# Design review: an antibody Fv against a Rhodobacterales helix-turn-helix protein

The target is a helix-turn-helix protein from Rhodobacterales, possibly one domain of a longer chain.

Target sequence: MNLRERVAKNIIDRRKSIGLSQEDLARQAGLSRAYVGKIENARFSVTIDTIEKIAHALEVEADVLFEPR

The site covers helices and loops, mainly from R15 to R33 and from A55 to E61, and mixes basic, acidic and nonpolar side chains.

Starting Fv: VH: EVQLVESGGGLVQPGGSLRLSCAASGFTDGLKRMNWVRQAPGKGLEWVGEIISDDNDDTTHYAESVKGRFTISRDDSKNSLYLQMNSLKTEDTAVYYCARLLRLGYYDDDDDEDLFPWGQGTTVTVSS VL: DIVMTQTPLSLSVTPGQPASISCKSSQSLLARTGFTLLNWVLQKPGQSPQRLIYEASNRFSGVPDRFSGSGSGTDFTLKISRVEAEDVGVYYCMQHRQPKTFGQGTKLEIK

Folding the sequences together gives this model.
């Protein structure tokens, strides 16, 4: 599992656990739903700033999104 | 006009099962975020559970009091939400509402506010 | 689970007078994005619940200006500046973390 895939899976797990749809996460993070979908499918590398926005919306510190599975 | 209509309530014995339906109309994007809420006679509102749908992926959450006994599902082709209730207890006696509850309102769009209706409820009585 | 505590549980008000309802949560409802995960709902006698306030302080469309919500974190207040006969019913606060929970309700009556 590469880093994109790990981060994507950690985002999905946390998003579902707190009851957010992809659309909800996008709205809270200031991102498009399509972009959140691509991130969750590990389609491309994301910036540190995007990770911060996602972490804030998911109510975690950014390092949590990189944790080993 | 957005509407939610619950049905399927009735009288059932403890340990029995019942399936509630919620028919939706007027939603443009289907049943993406839906909730069941119940109200026991003379009591307050209690959240029962939710279904959140993304790209053929449904996520459900339940109140601890119903976890393992109740299952929420949907059928987009019928614009319908379902609550399967198994192993019913007398404390499950209530009016059951389906509702779309606003989680966030960071869009200032009056049309979106019309998308958060409550149905009129259906009554479930669990009694010996 | 987050416990929502409302006070008072019952309130009797002379028409034209103000009313105030408190809601306290056992955990902060302030999300890191700055949104407050608290709504208010009204259930009029014999009716299903209806939406009233979202994000602690924002009125849904069609809700009269006499309703106002305030608070953040764990302490929230719903105020009615001048109670009218149509305001009778039970007011609930509800929080949107998982799992969602309601307060016990506050019954508003007219003297």
């Amino acid at each position: 599992m590469n880093l994109r895939e790990r981060v994507a899976k950690n985002i999905i797990d946390r998003r579902k656990s707190i009851g957010l749809s992809q659309e909800d996460l996008a709205r809270q993070a200031g991102l498009s739903r399509a972009y959140v979908g691509k991130i969750e499918n590990a389609r491309f590398s994301v910036t540190i700033d995007t990770i911060e926005k996602i972490a804030h919306a998911l109510e975690v510190e950014a390092d949590v999104l990189f944790e080993p599975r | 006009e957005v509407q939610l209509v619950e049905s399927g309530g009735g009288l059932v014995q403890p340990g029995g099962s019942l399936r509630l339906s919620c028919a939706a109309s007027g939603f443009t994007d289907g049943l993406k975020r839906m909730n069941w809420v119940r109200q026991a006679p003379g009591k307050g509102l209690e959240w029962v559970g939710e279904i959140i749908s993304d790209d053929n992926d449904d996520t459900t959450h339940y109140a601890e009091s119903v976890k393992g006994r109740f299952t929420i599902s949907r059928d987009d082709s019928k614009n319908s939400l379902y609550l399967q209730m198994n192993s019913l207890k007398t404390e499950d006696t209530a009016v059951y509402y389906c509702a779309r509850l606003l989680r966030l309102g960071y869009y200032d769009d009056d049309d979106d506010e019309d998308l958060f209706p409550w149905g009129q409820g259906t009554t479930v009585t669990v009694s010996s | 689970d987050i416990v929502m505590t409302q006070t008072p549980l019952s309130l009797s008000v002379t028409p034209g007078q103000p009313a105030s309802i408190s809601c306290k949560s056992s955990q902060s409802l302030l999300a890191r994005t700055g949104f407050t995960l608290l709504n208010w709902v009204l259930q009029k006698p014999g009716q299903s619940p209806q939406r009233l306030i979202y994000e602690a302080s924002n009125r849904f469309s069609g809700v009269p200006d006499r309703f106002s919500g305030s608070g953040s974190g764990t302490d929230f207040t719903l105020k009615i500046s001048r109670v009218e006969a149509e305001d009778v019913g039970v007011y609930y606060c509800m929080q949107h973390r998982q799992p969602k929970t309601f307060g016990q309700g506050t019954k508003l009556e007219i003297k």

Binder residues carry H: for the heavy chain or L: for the light chain, while target residues have no prefix. Numbering is sequential along each chain. All structures and effects on binding are computed, not measured. Each candidate is made from and compared with the baseline, the best design so far.

## H:D57W and H:R103T

H:D57 in CDR-H2 forms a salt bridge with K16, and H:R103 in CDR-H3 rests against L20. With tryptophan and threonine in their places, predicted binding is much weaker. No reliable pose emerges. Losing the charge pair may contribute, but the two effects cannot be separated.

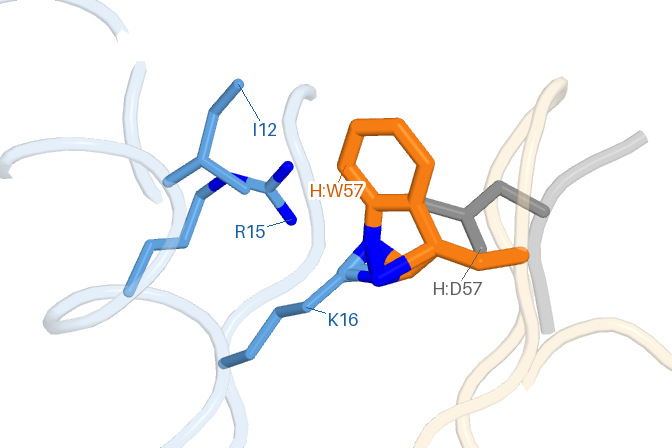
H:D57W is shown with the old side chain gray, the new one orange, and target residues I12, R15 and K16 blue. These views use one predicted model apiece and draw its polar contacts as dashes; a bond that most other predictions lack is treated as absent in the text.

## L:T33N

Asparagine replaces a CDR-L1 threonine that lies against Q28, H56 and A57. The candidate is predicted to bind worse, and its placement is uncertain. The more polar amide may fit this spot less well than threonine's compact, branched side chain.

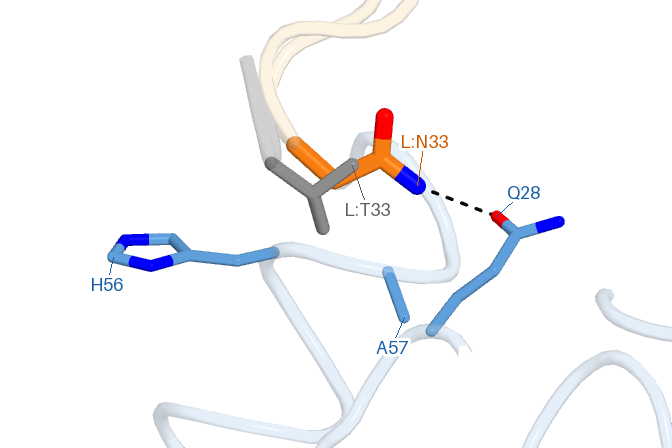
L:T33N is shown with Q28, H56 and A57.

## H:D55Q and L:R32K

H:D55 pairs with the target's R33. L:R32 lies against H56 and E59, hydrogen-bonds to the V60 backbone and forms a salt bridge with E61. The calculation strongly disfavors the double mutation and gives no dependable pose. Glutamine removes a charge and lysine offers fewer hydrogen-bond donors than arginine, so either could be responsible.

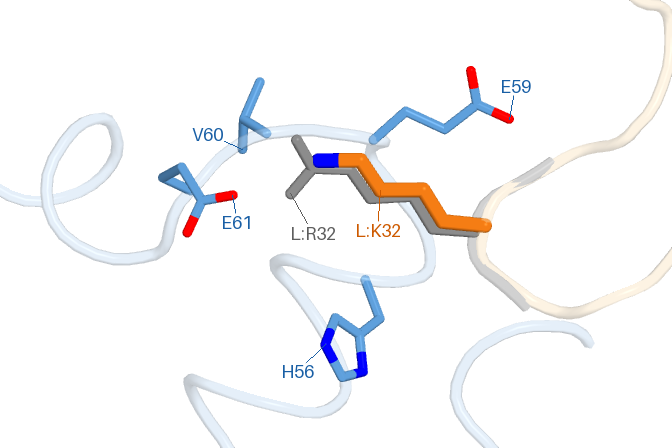
L:R32K appears beside H56, E59, V60 and E61.

## L:Q98K

This candidate puts lysine in place of the CDR-L3 glutamine that contacts I18. Predicted binding is sharply reduced. The new contacts are uncertain, but a positive charge may be costly against a nonpolar residue and next to L:R97.

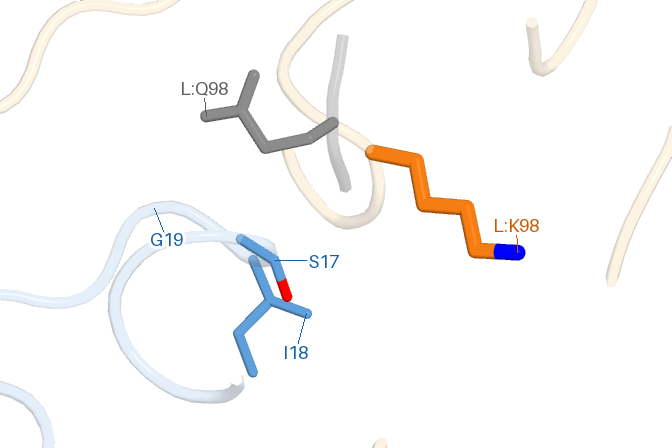
L:Q98K is overlaid on the baseline pose near S17, I18 and G19.

## H:D57N

The aspartate paired with K16 becomes asparagine, its neutral counterpart. Predicted binding is far weaker, and the Fv cannot be placed reliably. Because the shape hardly changes, the negative charge is probably what matters here.

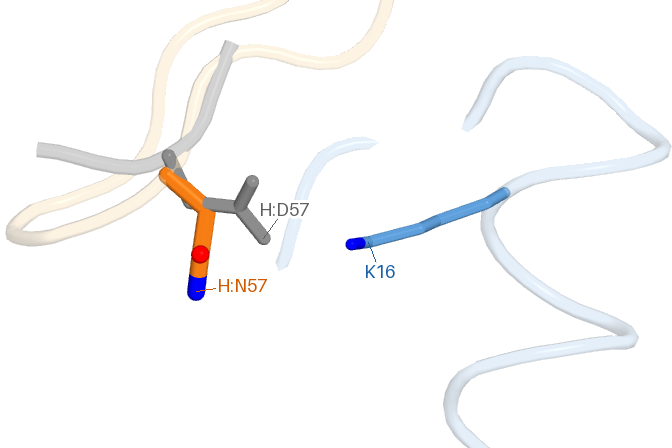
H:D57N is shown with K16.

## L:R97S

L:R97 in CDR-L3 forms a salt bridge with E59. Serine here is strongly disfavored by the calculation, leaving the pose unresolved. A short, neutral side chain presumably cannot replace arginine's reach and charge.

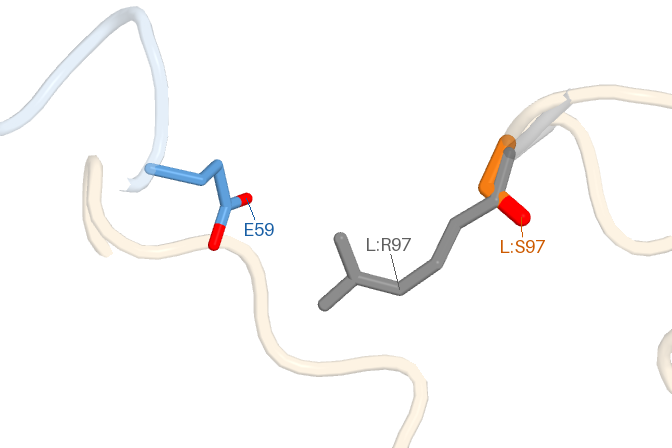
L:R97S is overlaid on the baseline pose beside E59.

## H:D55L

Leucine replaces the CDR-H2 aspartate that pairs with the target's R33. Predicted binding is reduced. No trustworthy pose is available, though loss of the salt bridge is a likely cause. The drop is smaller than with H:D55Q and L:R32K, but the different substitution prevents assigning that gap to L:R32K.

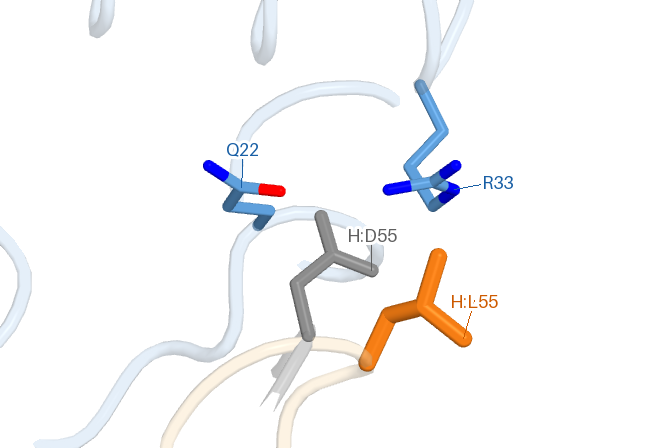
H:D55L appears with Q22 and R33.

## H:E50R and L:Q98R

H:E50 only grazes G19, while L:Q98 sits against I18. When both become arginine, the modelled interface deteriorates severely and has no well-defined arrangement. As with L:Q98K, positive charge near I18 may be unwelcome, although the heavy-chain charge reversal could also account for the loss.

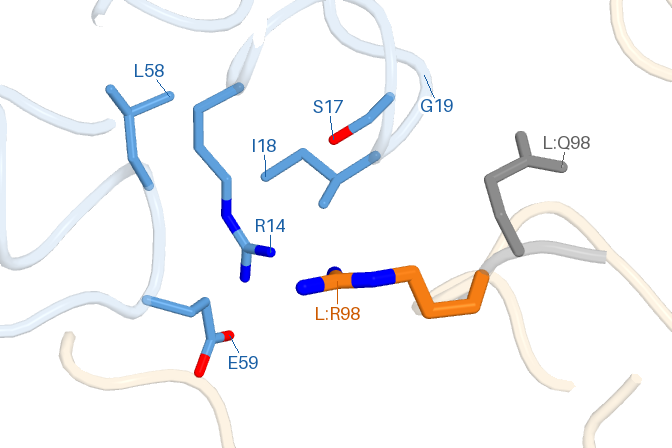
L:Q98R is overlaid on the baseline pose among R14, S17, I18, G19, L58 and E59.

## H:D54Y

H:D54 forms a salt bridge with R15, fits against S21 and Q22, and hydrogen-bonds to the Q22 backbone. The tyrosine candidate is predicted to bind far worse, and its contacts cannot be assigned. A bulky neutral ring probably suits neither the space nor the polar partners that the small carboxylate serves.

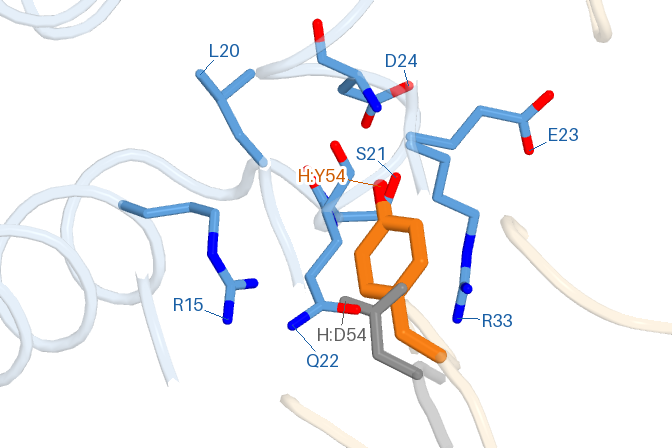
H:D54Y is overlaid on the baseline pose with target residues including R15, S21, Q22 and R33.

## L:R32W

In the baseline, still the starting Fv, L:R32 contacts H56, E59 and the V60 backbone and pairs with E61. With tryptophan, predicted binding is greatly improved, and this candidate becomes the baseline.

L:W32 packs against H56, E59 and V60, and its backbone hydrogen-bonds to H56 and E59. The broad indole ring appears to cover this patch well enough to outweigh the lost salt bridge and V60 hydrogen bond.

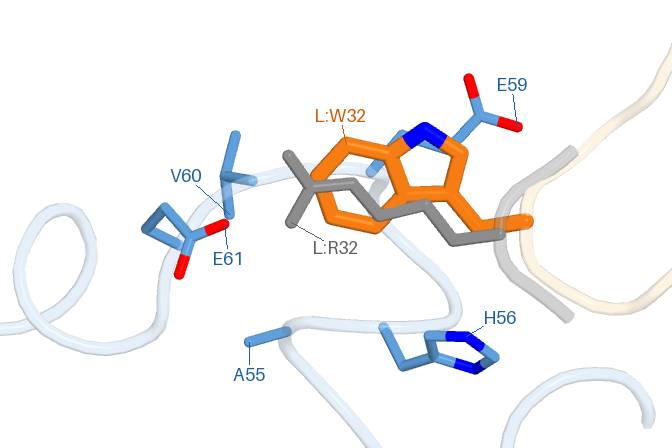
L:R32W is shown with A55, H56, E59, V60 and E61.

## L:F35W

Tryptophan replaces a CDR-L1 phenylalanine that leans on Q28. Predicted binding is essentially unchanged, so L:F35 stays. The larger ring only brushes Q28, and L:T33 loses its contact with H56. The extra bulk seems to find no useful surface.

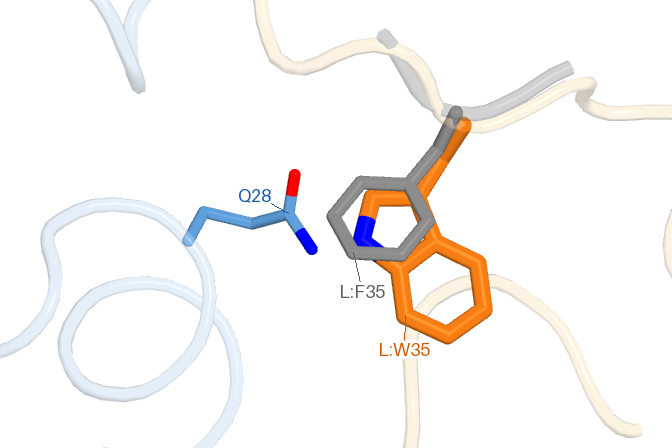
L:F35W appears next to Q28.

## L:A31T

L:A31 in CDR-L1 makes only marginal contact with E59. Threonine here is favored by the calculation and joins L:R32W in the baseline. It touches Q28 and E59 only lightly, so the contacts do not explain the gain. An effect on loop shape is possible.

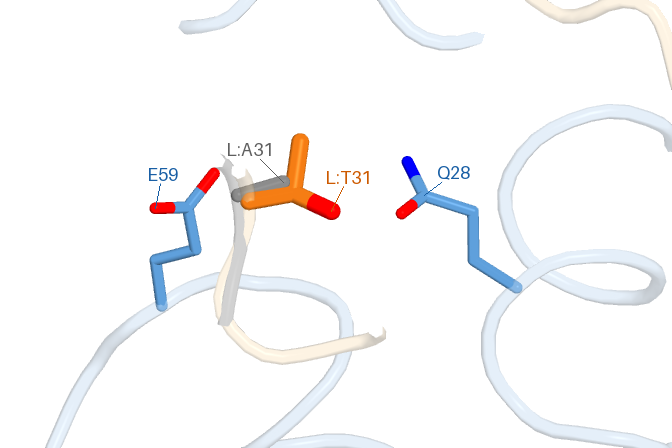
L:A31T is shown with Q28 and E59.

## H:R103W

In the current baseline, H:R103 just skims G19, L20 and Q28. Changing it to tryptophan leaves predicted binding about the same, and arginine is retained. The indole does settle against L20 and D24, so added contact alone need not bring a predicted gain.

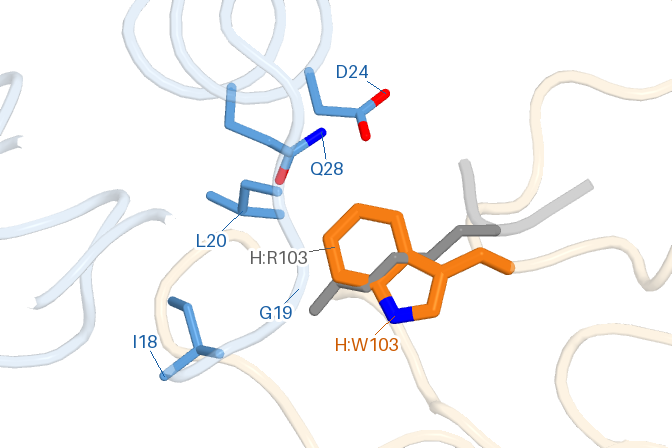
H:R103W appears among I18, G19, L20, D24 and Q28.

## L:W32Y

L:W32 covers H56, E59 and V60, with a backbone hydrogen bond to H56 in this baseline. Predicted binding is weaker with tyrosine. The new residue contacts H56 and E59 and hydrogen-bonds to both through its backbone, but no longer packs against V60. The smaller ring may cover too little of the patch.

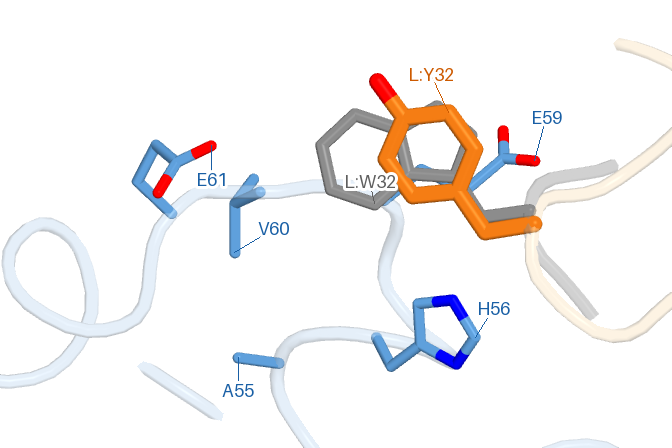
L:W32Y is shown with A55, H56, E59, V60 and E61.

## H:I52P

Proline replaces the CDR-H2 isoleucine lying over G19 and S21. The modelled interface deteriorates sharply, with no reliable pose. Proline restricts the backbone and removes its amide hydrogen, so it may both disturb this packing and displace the nearby aspartates.

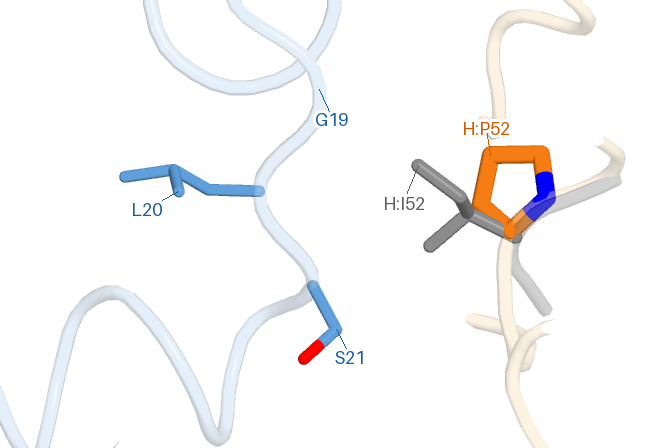
H:I52P is overlaid on the baseline pose beside G19, L20 and S21.

## L:W32M

The tryptophan spanning H56, E59 and V60 becomes methionine. This candidate is predicted to bind worse, so L:W32 stays. Methionine contacts H56 and E59 and makes a backbone hydrogen bond to E59. Like tyrosine, it loses the V60 packing, which supports the inference that the indole's breadth matters.

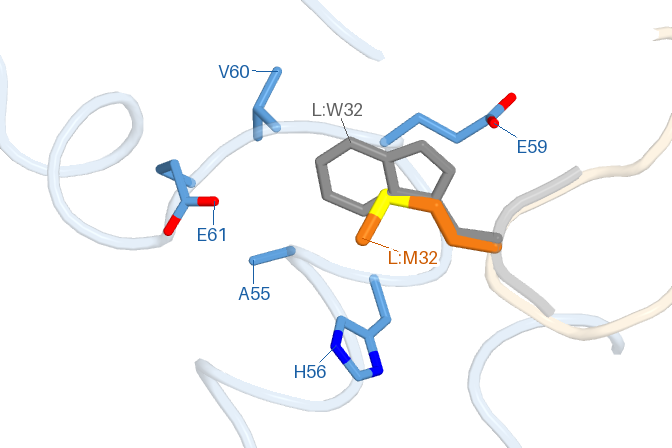
L:W32M appears with A55, H56, E59, V60 and E61.

## L:R97D

Aspartate reverses the charge of the arginine paired with E59. Predicted binding is greatly reduced, and the pose is uncertain. Repulsion from E59 may contribute, but neutral serine is also very costly, so the lost salt bridge is the simpler shared explanation.

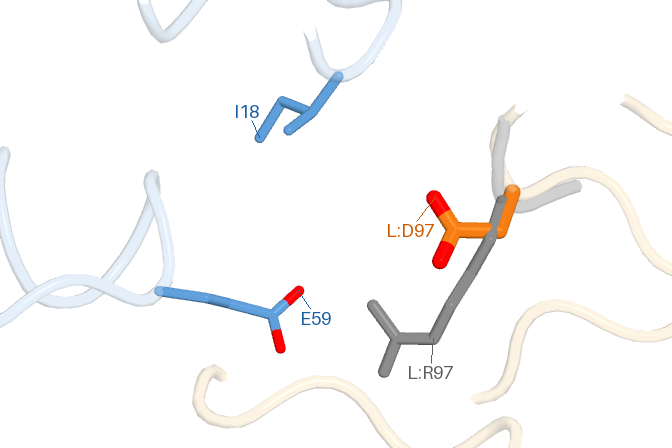
L:R97D is overlaid on the baseline pose near I18 and E59.

## H:L101E and H:G105F

Neither H:L101 nor H:G105, both in CDR-H3, has a consistent contact with the target. With glutamate and phenylalanine in their places, predicted binding is stronger, and both mutations are kept.

H:F105 lies against L20, D24 and Q28, while H:E101 makes no steady contact. Elsewhere, H:Y107 replaces H:Y106 against R27, and H:D54 gains a salt bridge with the target's R33. In exchange, L:T33 loses its packing on H56 and A57, and H:R103 comes near the like-charged R27. The new ring is a plausible source of the gain, but glutamate could influence the loop, and neither mutation is tested alone.

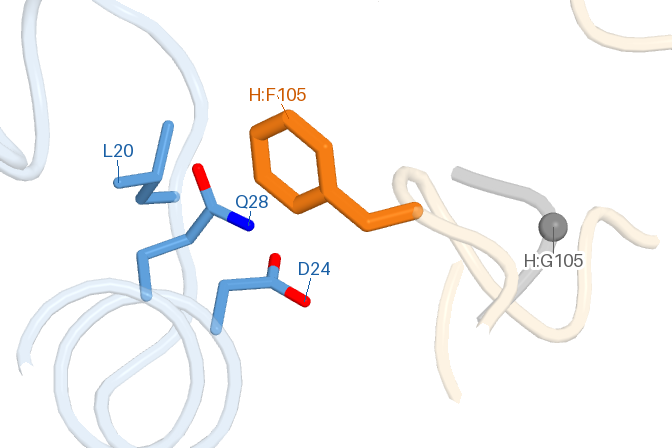
H:G105F is shown with L20, D24 and Q28, with the previous binder overlaid on the new pose.

## The design with L:A31T, L:R32W, H:L101E and H:G105F

The best design overall carries these four mutations. It is predicted to bind far better than the starting Fv, and its interface is modelled with confidence.

Final Fv: VH: EVQLVESGGGLVQPGGSLRLSCAASGFTDGLKRMNWVRQAPGKGLEWVGEIISDDNDDTTHYAESVKGRFTISRDDSKNSLYLQMNSLKTEDTAVYYCARELRLFYYDDDDDEDLFPWGQGTTVTVSS VL: DIVMTQTPLSLSVTPGQPASISCKSSQSLLTWTGFTLLNWVLQKPGQSPQRLIYEASNRFSGVPDRFSGSGSGTDFTLKISRVEAEDVGVYYCMQHRQPKTFGQGTKLEIK

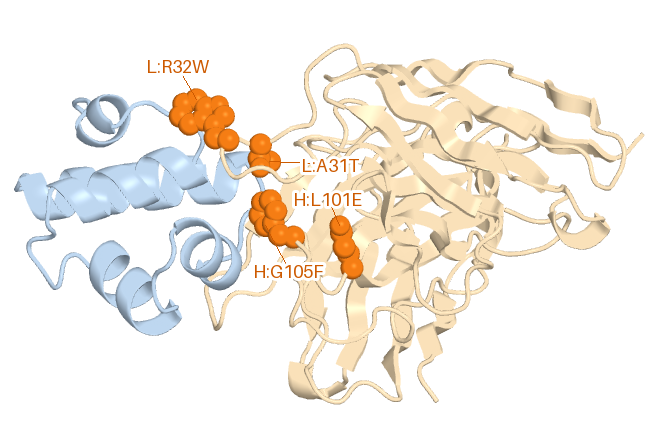
The final complex shows the target in pale blue, the binder in pale orange and the mutated side chains as orange spheres.

## What this target wants from a binder

The predictions favor matched charges. In CDR-H2, that means aspartates: H:D54 facing R15 and R33, H:D55 facing R33, and H:D57 facing K16, where even asparagine is strongly disfavored. Opposite E59, the calculation prefers the long, basic L:R97. The final model also pairs H:R33 with D24, and H:D109 and H:D110 with R27, though no candidate tests these positions.

The largest predicted gain from a single mutation comes from tryptophan at L:32, spanning H56, E59 and V60. Arginine, tyrosine and methionine all fare worse there. Threonine is favored on either side, at L:31 and L:33, as are H:I52 over G19 and S21 and neutral L:Q98 against I18. H:F105 against L20, D24 and Q28 is supported only together with H:E101.

The predictions argue against neutralizing the CDR-H2 aspartates tested here, removing or reversing the charge at L:97, adding positive charge at L:98, or putting proline at H:52. They also give no general reward for larger rings, since tryptophan at L:35 or H:103 leaves predicted binding about the same.